User: The target is a lysozyme inhibitor LprI family protein from Succinivibrio, possibly just one domain: MKTKLSWIFILCFLFQSYALADADDDFKQCSLLAEDDFALSECYNSAISAYEKRVMSALNDILNADIEDSYKMDLKNSHRAWINYKEMTSKVIYSAQDGIAASVISSDFILKTTKQHALILEDLKKTLGLL

The starting binder is an antibody Fv: VH: EVQLQESGPSLVKPSQTLSLTCSVTGDSITYGSWSWIRKFPGNKLEYMGYITFDGDAEYHPSLKSRISITRDTSKNQYYLQLNSVTTEDTATYYCASTRRGVWGAGTTVTVSS VL: DIVLTQSPATLSVTPGDSVSLSCRASQSVRKILHWYQQKSHESPRLLIKYTSVRESGIPSRFSGSGSGTDFTLSINSVETEDFGMYFCQQDYTWPPTFGGGTKLEIK

Modelled complex:
């Protein structure tokens, strides 16, 4: 009986978590409804912004944690390198392609790399016990 | 919507330090890079430098010896300090979000005795 | 530094005219060339990024083209709200630099 109540509590908690908006699901729905390149661009901007906020939230949580200063310095350097990689790669894409194609390719690249960076930092947060 | 607003003195004497504040609303200054740009009389624009997520800054080479860009994340503000100004530093100063293409309204600073 | 030369310095037109503004770079900037508009007593507004990509909210009458050293901003059927200053900017080579501007004014 008490074990079943514990499982019901966990399931309710999981359903509440799944009811929260996910940037991937929002992007998918937005892009399916987009009728032109402008509307699609707004879908990308919104999703990128959502993952950028997750990146910074996770990064700040780790940097504010009670952990070694040398670890925080390494993390700051890693994040700066990622910003440089992202920006330089975007410039390569725009140099190689024209207008709309370059914009879509660059936006898709930025979305993918920003999502991956957020997931890495969030996993690192869990590894460090910060949840 | 992101908005930027410059504030500071409109008149500075030669050899003094020019200090300006950019107040940002609608986004955190820890997201992306934030710039200072100035427009001289005669419509010449100069990119002065920018500040990144961790407070590190990059400066135009001609200004590197006398410029400083800093921030206060708790106030969501970033700052320009330009030392040893001359009359040639008379300009309209803009803060800008390079990522969003959004500029402040600008503040005109005259350097004169 | 990369010098950007804009021409003409002033362009006088009647609303409804179509115009082209030129920006020439002293060395190749590939396609890393942006266009800004600044109206009297307003802040600069990004119109076109990366030669040809319109920024969000910019009317389709604005278009950009070019590559390397020669770039053009085109305005098809100028409207009264389009009068003001236009600047090109490169971000290929540090530091970023701006052109001297083209003033678009009513004839």
């Amino acid at each position: 009986m008490k074990t079943k109540l514990s499982w019901i509590f966990i399931l309710c908690f999981l359903f509440q978590s799944y009811a929260l908006a996910d940037a991937d699901d929002d992007f998918k729905q937005c892009s399916l409804l987009a009728e032109d390149d402008f509307a699609l661009s707004e879908c990308y901007n919104s999703a990128i912004s959502a993952y950028e906020k997750r990146v910074m939230s996770a990064l700040n949580d780790i940097l504010n944690a009670d952990i070694e200063d040398s670890y925080k310095m390494d993390l700051k350097n890693s994040h700066r390198a990622w910003i440089n990689y992202k920006e330089m790669t975007s410039k390569v894409i725009y140099s190689a392609q024209d207008g709309i194609a370059a914009s879509v390719i660059s936006s898709d690249f930025i979305l993918k790399t920003t999502k991956q960076h957020a997931l890495i930092l969030e996993d690192l947060k869990k590894t460090l016990g910060l949840l | 919507e992101v908005q930027l607003q410059e504030s500071g003195p409109s008149l500075v004497k030669p050899s003094q330090t020019l200090s300006l504040t950019c107040s940002v609303t609608g986004d955190s200054i820890t997201y992306g890079s934030w710039s200072w740009i100035r427009k001289f009389p005669g419509n010449k624009l100069e990119y002065m430098g920018y500040i990144t997520f961790d407070g590190d800054a990059e400066y135009h080479p001609s200004l590197k010896s006398r410029i400083s860009i800093t921030r206060d994340t708790s106030k969501n503000q970033y700052y320009l300090q330009l030392n040893s100004v001359t009359t040639e530093d008379t300009a309209t100063y803009y803060c800008a979000s390079t990522r969003r293409g959004v500029w402040g309204a600008g503040t005109t600073v005259t350097v004169s005795s | 530094d990369i010098v950007l030369t804009q021409s003409p310095a002033t362009l006088s037109v009647t609303p409804g005219d179509s115009v082209s503004l030129s920006c020439r770079a002293s060395q190749s900037v590939r396609k890393i060339l942006h266009w800004y508009q600044q109206k009297s007593h307003e802040s600069p507004r990004l119109l076109i990024k990366y030669t040809s990509v319109r920024e969000s909210g910019i009317p389709s009458r604005f278009s950009g083209s070019g590559s390397g050293t020669d770039f053009t901003l085109s305005i098809n059927s100028v409207e009264t709200e389009d009068f003001g200053m236009y600047f090109c900017q490169q971000d290929y080579t540090w530091p970023p630099t701006f052109g001297g501007g083209t003033k678009l004014e009513i004839k």

Where does it sit?

Advisor: On a mostly helical surface. The heavy chain (HC) covers M56, L59 and I83, flanked by charged E52 and R80. The light chain (LC) meets K91, Y94 and the loop at D98. Residues without HC or LC are the target's, and numbering runs sequentially along each chain. All structures and outcomes here are computed, with no experiment behind them.

User: HC Y31 rests on K53 and M56, LC K31 salt-bridges D98, and LC S56 hydrogen-bonds to E42. Are HC Y31V, LC K31L and LC S56P together bad news for binding?

Advisor: Yes, predicted binding suffers badly. No reliable pose emerges, so no single change can be blamed.

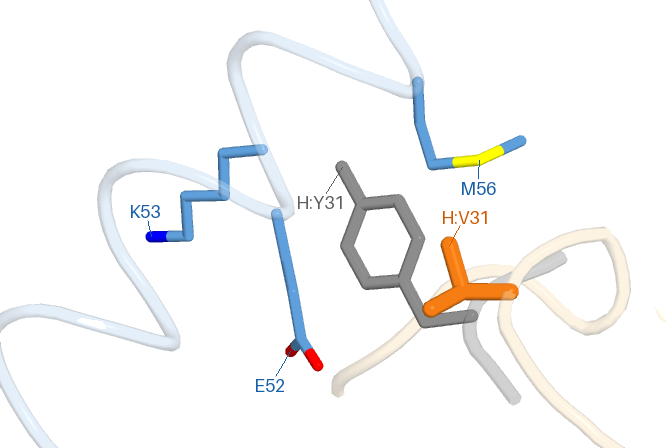
HC Y31V beside E52, K53 and M56, with the old side chain gray, the new orange and target residues blue. Here and below, any dashes link polar atoms that lie close in one sampled model; a bond that most other predictions lack is treated as absent in the text.

User: HC F53 nestles among M56, L59, H79, R80 and I83, HC D56 pairs with R80, and LC V53 touches G99 and S103. Is combining HC F53V, HC D56Q and LC V53F bad news?

Advisor: Yes, the prediction is far worse, with no dependable placement. Losing both a ring and a charge near R80 may contribute.

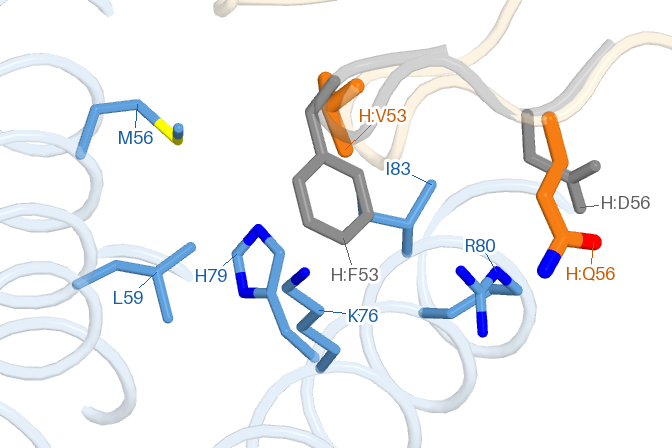
HC F53V and HC D56Q near M56, R80 and I83, overlaid on the earlier pose.

User: LC D91 holds K91 through a salt bridge and a backbone hydrogen bond. Would LC D91L, with HC Y31F and LC V53I, hurt?

Advisor: Yes, it's predicted to hurt greatly, leaving the pose uncertain. Leucine cannot pair with lysine, though that change isn't tested alone.

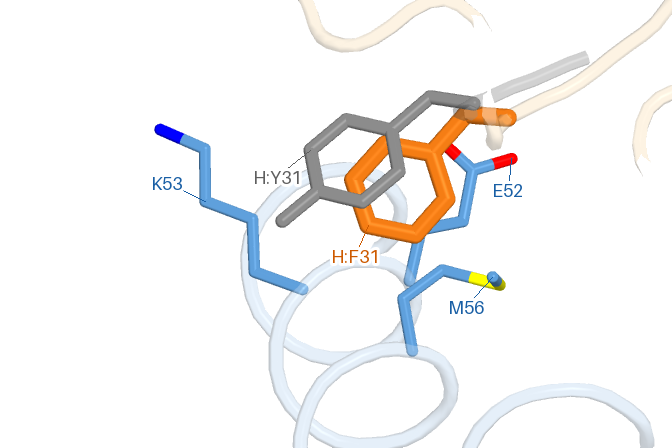
HC Y31F near E52, K53 and M56, overlaid on the earlier pose.

User: HC R99 pairs with E52 but lies near the like-charged K86. Should HC R99Y, LC K31R and LC V53Y keep, gain or lose binding?

Advisor: They likely lose a great deal, and no convincing complex forms. The missing partner for E52 is one possible cause.

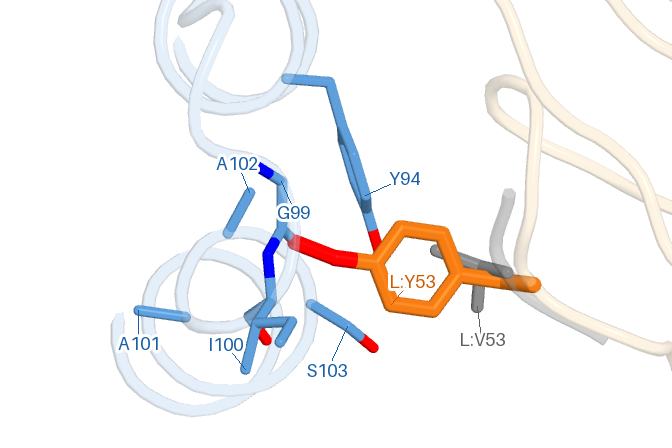
LC V53Y near Y94, G99 and S103.

User: Framework residue LC K49 only grazes Y94. Is LC K49T, with HC Y31W and HC F53W, bad news?

Advisor: Yes, predicted binding falls, without a trustworthy pose. Two tryptophans might crowd M56.

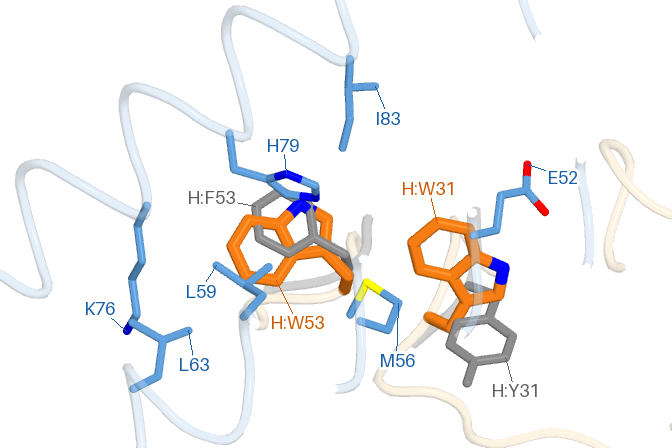
HC Y31W and HC F53W around E52, M56, L59 and I83.

User: Is HC Y31I alone, replacing the ring on K53 and M56, bad news?

Advisor: No, it's good news: predicted binding rises, making this the best design so far. Isoleucine keeps both contacts and adds E52. LC K31 picks up S95, while LC S56 lets go of E42. A compact hydrophobic group probably fits better against methionine and the charged residues' carbon stems.

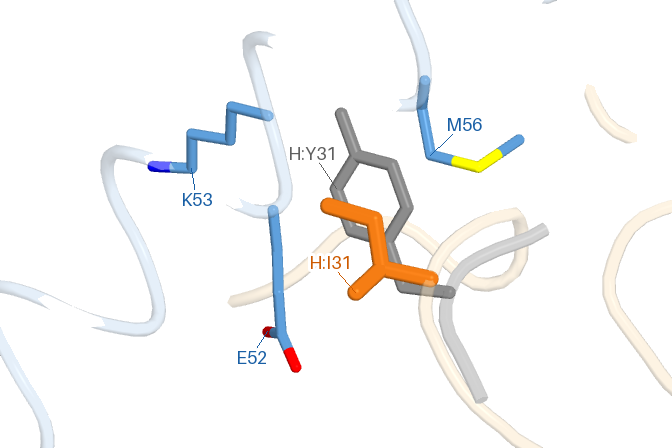
HC Y31I beside E52, K53 and M56.

User: LC E55 just brushes F38. Would adding LC E55V hurt?

Advisor: No, likely no real effect. Valine is equally peripheral, and the change isn't kept.

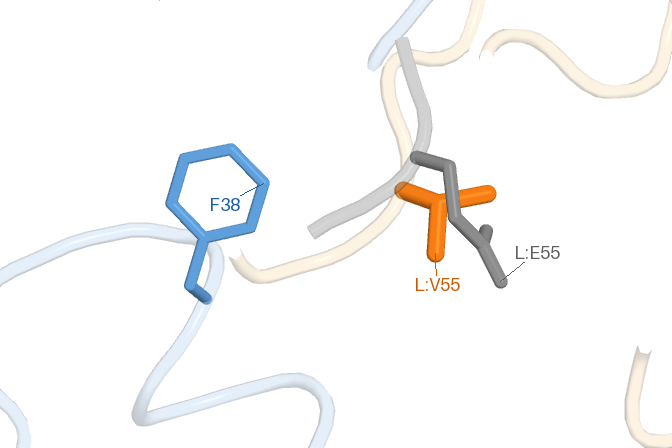
LC E55V near F38.

User: Should HC F53S, replacing the ring between M56 and I83, keep, gain or lose binding?

Advisor: It likely loses binding. Serine only skims M56, H79 and I83, and seems too small and polar to fill this largely hydrophobic patch. A regained salt bridge from LC D91 to K91 doesn't compensate.

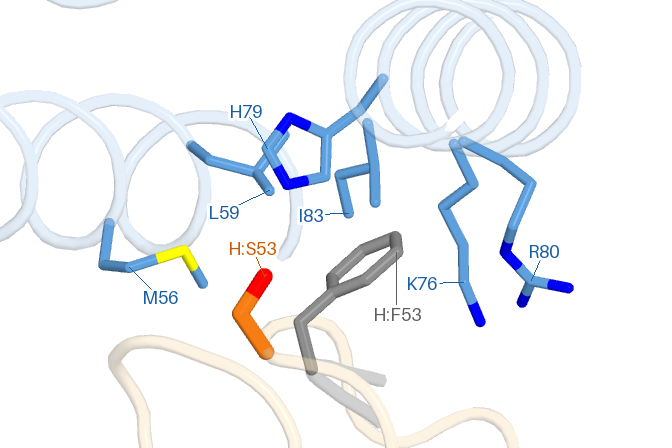
HC F53S among M56, L59, H79, R80 and I83.

User: HC I31 contacts E52, K53 and M56, LC K31 meets S95 and D98, and LC Y50 leans on Y94. Are HC I31Y, LC K31P and LC Y50G bad news?

Advisor: Yes, predicted binding drops sharply and no pose is credible. This undoes the helpful isoleucine and removes a charge and a ring, so several causes are plausible.

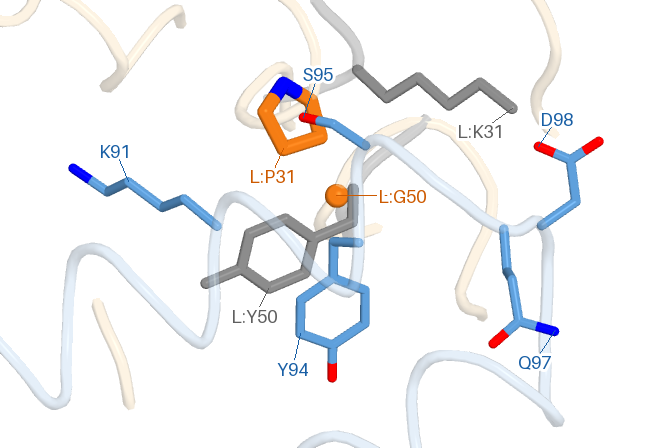
LC K31P and LC Y50G near Y94, S95 and D98, overlaid on the earlier pose.

User: Is HC I31W by itself bad news?

Advisor: Yes, the prediction is worse. Tryptophan keeps K53 and M56 but misses E52. HC F53 loses M56 and LC K31 loses S95, although LC D91 pairs with K91 again. The bulky ring may disturb neighboring packing.

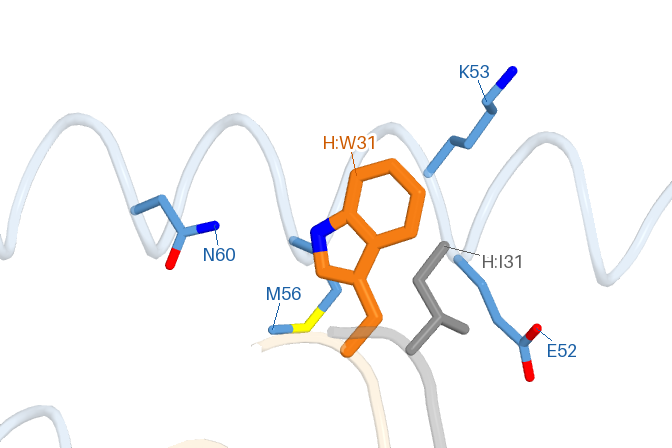
HC I31W beside E52, K53, M56 and N60.

User: HC T30 grazes M56, HC D56 salt-bridges R80, and LC S56 now brushes F38. Would HC T30D, HC D56E and LC S56G hurt?

Advisor: No, they should help, and all three enter the best design so far. HC D30 hydrogen-bonds to N60, HC E56 rests against R80 without the salt bridge, and LC G56 stays marginal. HC F53 reaches K76, and the LC D91 salt bridge returns. Aspartate suits N60's amide, but the credit can't be divided.

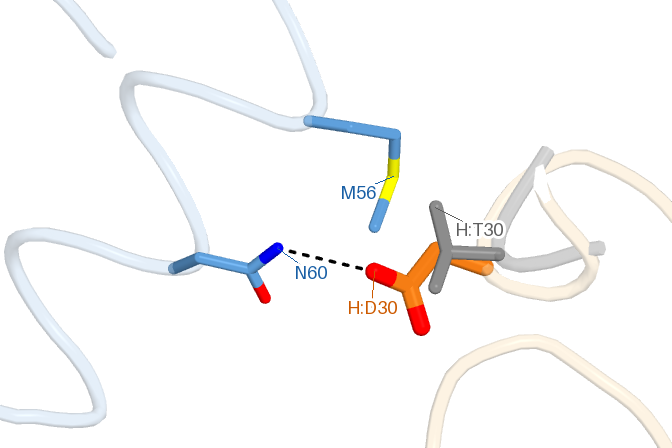
HC T30D near M56 and N60.

User: Should HC D30S, HC F53L and LC D91M, at the contacts with N60, the I83 patch and K91, keep, gain or lose binding?

Advisor: They likely lose heavily, with no settled pose. Three contact points change at once, obscuring which matters most.

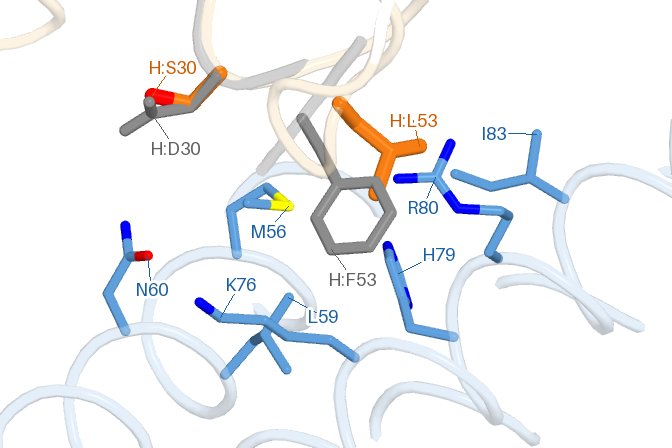
HC D30S and HC F53L near N60, H79 and I83, overlaid on the earlier pose.

User: LC S52 hydrogen-bonds to the G99 backbone. Is LC S52N bad news?

Advisor: No, the prediction is neutral, so it isn't adopted here. Asparagine keeps that bond and adds packing and a hydrogen bond with D98. Possibly offsetting this, HC D54 loses K76, LC V53 loses S103, and LC D91 loses its salt bridge.

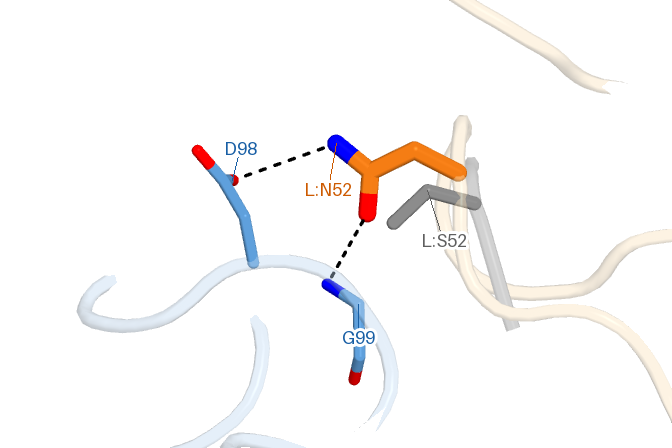
LC S52N beside D98 and G99.

User: Neither HC G101 nor LC V29 steadily touches the target. Is combining HC G101N and LC V29I with LC S52N bad news?

Advisor: No, predicted binding improves, and this becomes the best design so far. LC N52 again engages D98 and G99, with the same losses at S103 and the K91 salt bridge. Now, though, LC K31 bonds to the Y94 backbone and LC Y50 meets K91. The other two changes make no steady contact, so they may help indirectly by shaping the loops.

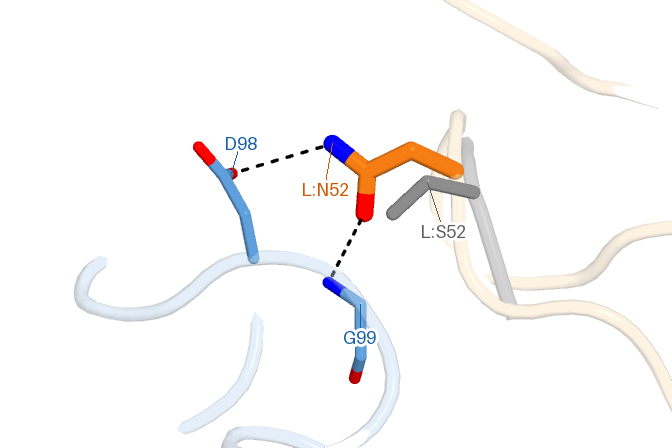
LC S52N beside D98 and G99.

User: HC T52 lightly touches R80, HC D30 bonds to N60, and LC N52 holds D98 and G99. Would HC T52D, HC D30T and LC N52S hurt?

Advisor: Yes, they're predicted to hurt. HC D52 gains a salt bridge to R80, but the hydrogen bonds from HC 30 to N60 and LC 52 to D98 vanish. HC I31 also loses E52 and K53, and LC K31 loses Y94. Those losses probably outweigh the new pair.

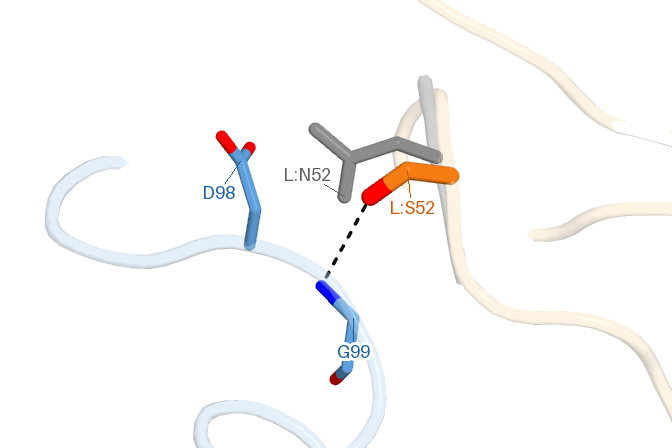
LC N52S beside D98 and G99.

User: Which design is best overall, and what does this target want?

Advisor: The one carrying HC T30D, HC Y31I, HC D56E, HC G101N, LC V29I, LC S52N and LC S56G: VH: EVQLQESGPSLVKPSQTLSLTCSVTGDSIDIGSWSWIRKFPGNKLEYMGYITFDGEAEYHPSLKSRISITRDTSKNQYYLQLNSVTTEDTATYYCASTRRNVWGAGTTVTVSS VL: DIVLTQSPATLSVTPGDSVSLSCRASQSIRKILHWYQQKSHESPRLLIKYTNVREGGIPSRFSGSGSGTDFTLSINSVETEDFGMYFCQQDYTWPPTFGGGTKLEIK

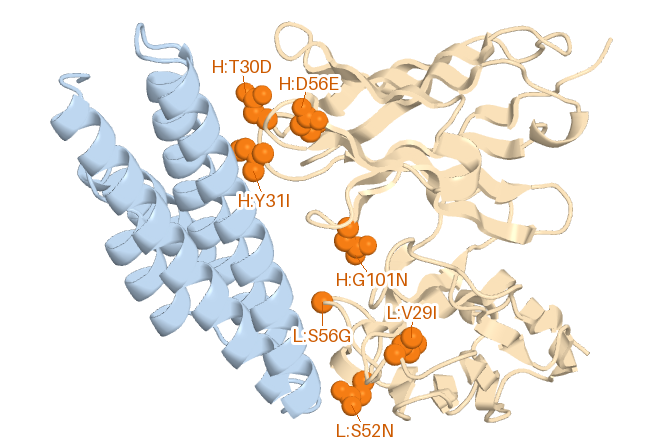
The final complex, target pale blue and binder pale orange, with changed side chains as orange spheres.

Its predicted binding is far better than the start's, though the interface is only moderately certain.

The clearest predicted preferences lie around M56: isoleucine over tyrosine or tryptophan at HC 31, and phenylalanine over serine at HC 53.

Less directly, the predictions favor complementary polar groups nearby: aspartates at HC 30 for N60 and HC 54 for R80, arginine at HC 99 for E52, and lysine at LC 31 with asparagine at LC 52 for D98. LC I32, LC Y50 and LC V53 supply packing around K91 and Y94, while LC D91 bonds to K91 through backbone.

They argue against bulk at HC 31, a small polar residue at HC 53, and replacing several established contacts at once. An extra salt bridge or hydrogen bond doesn't ensure better predicted binding when other contacts slip.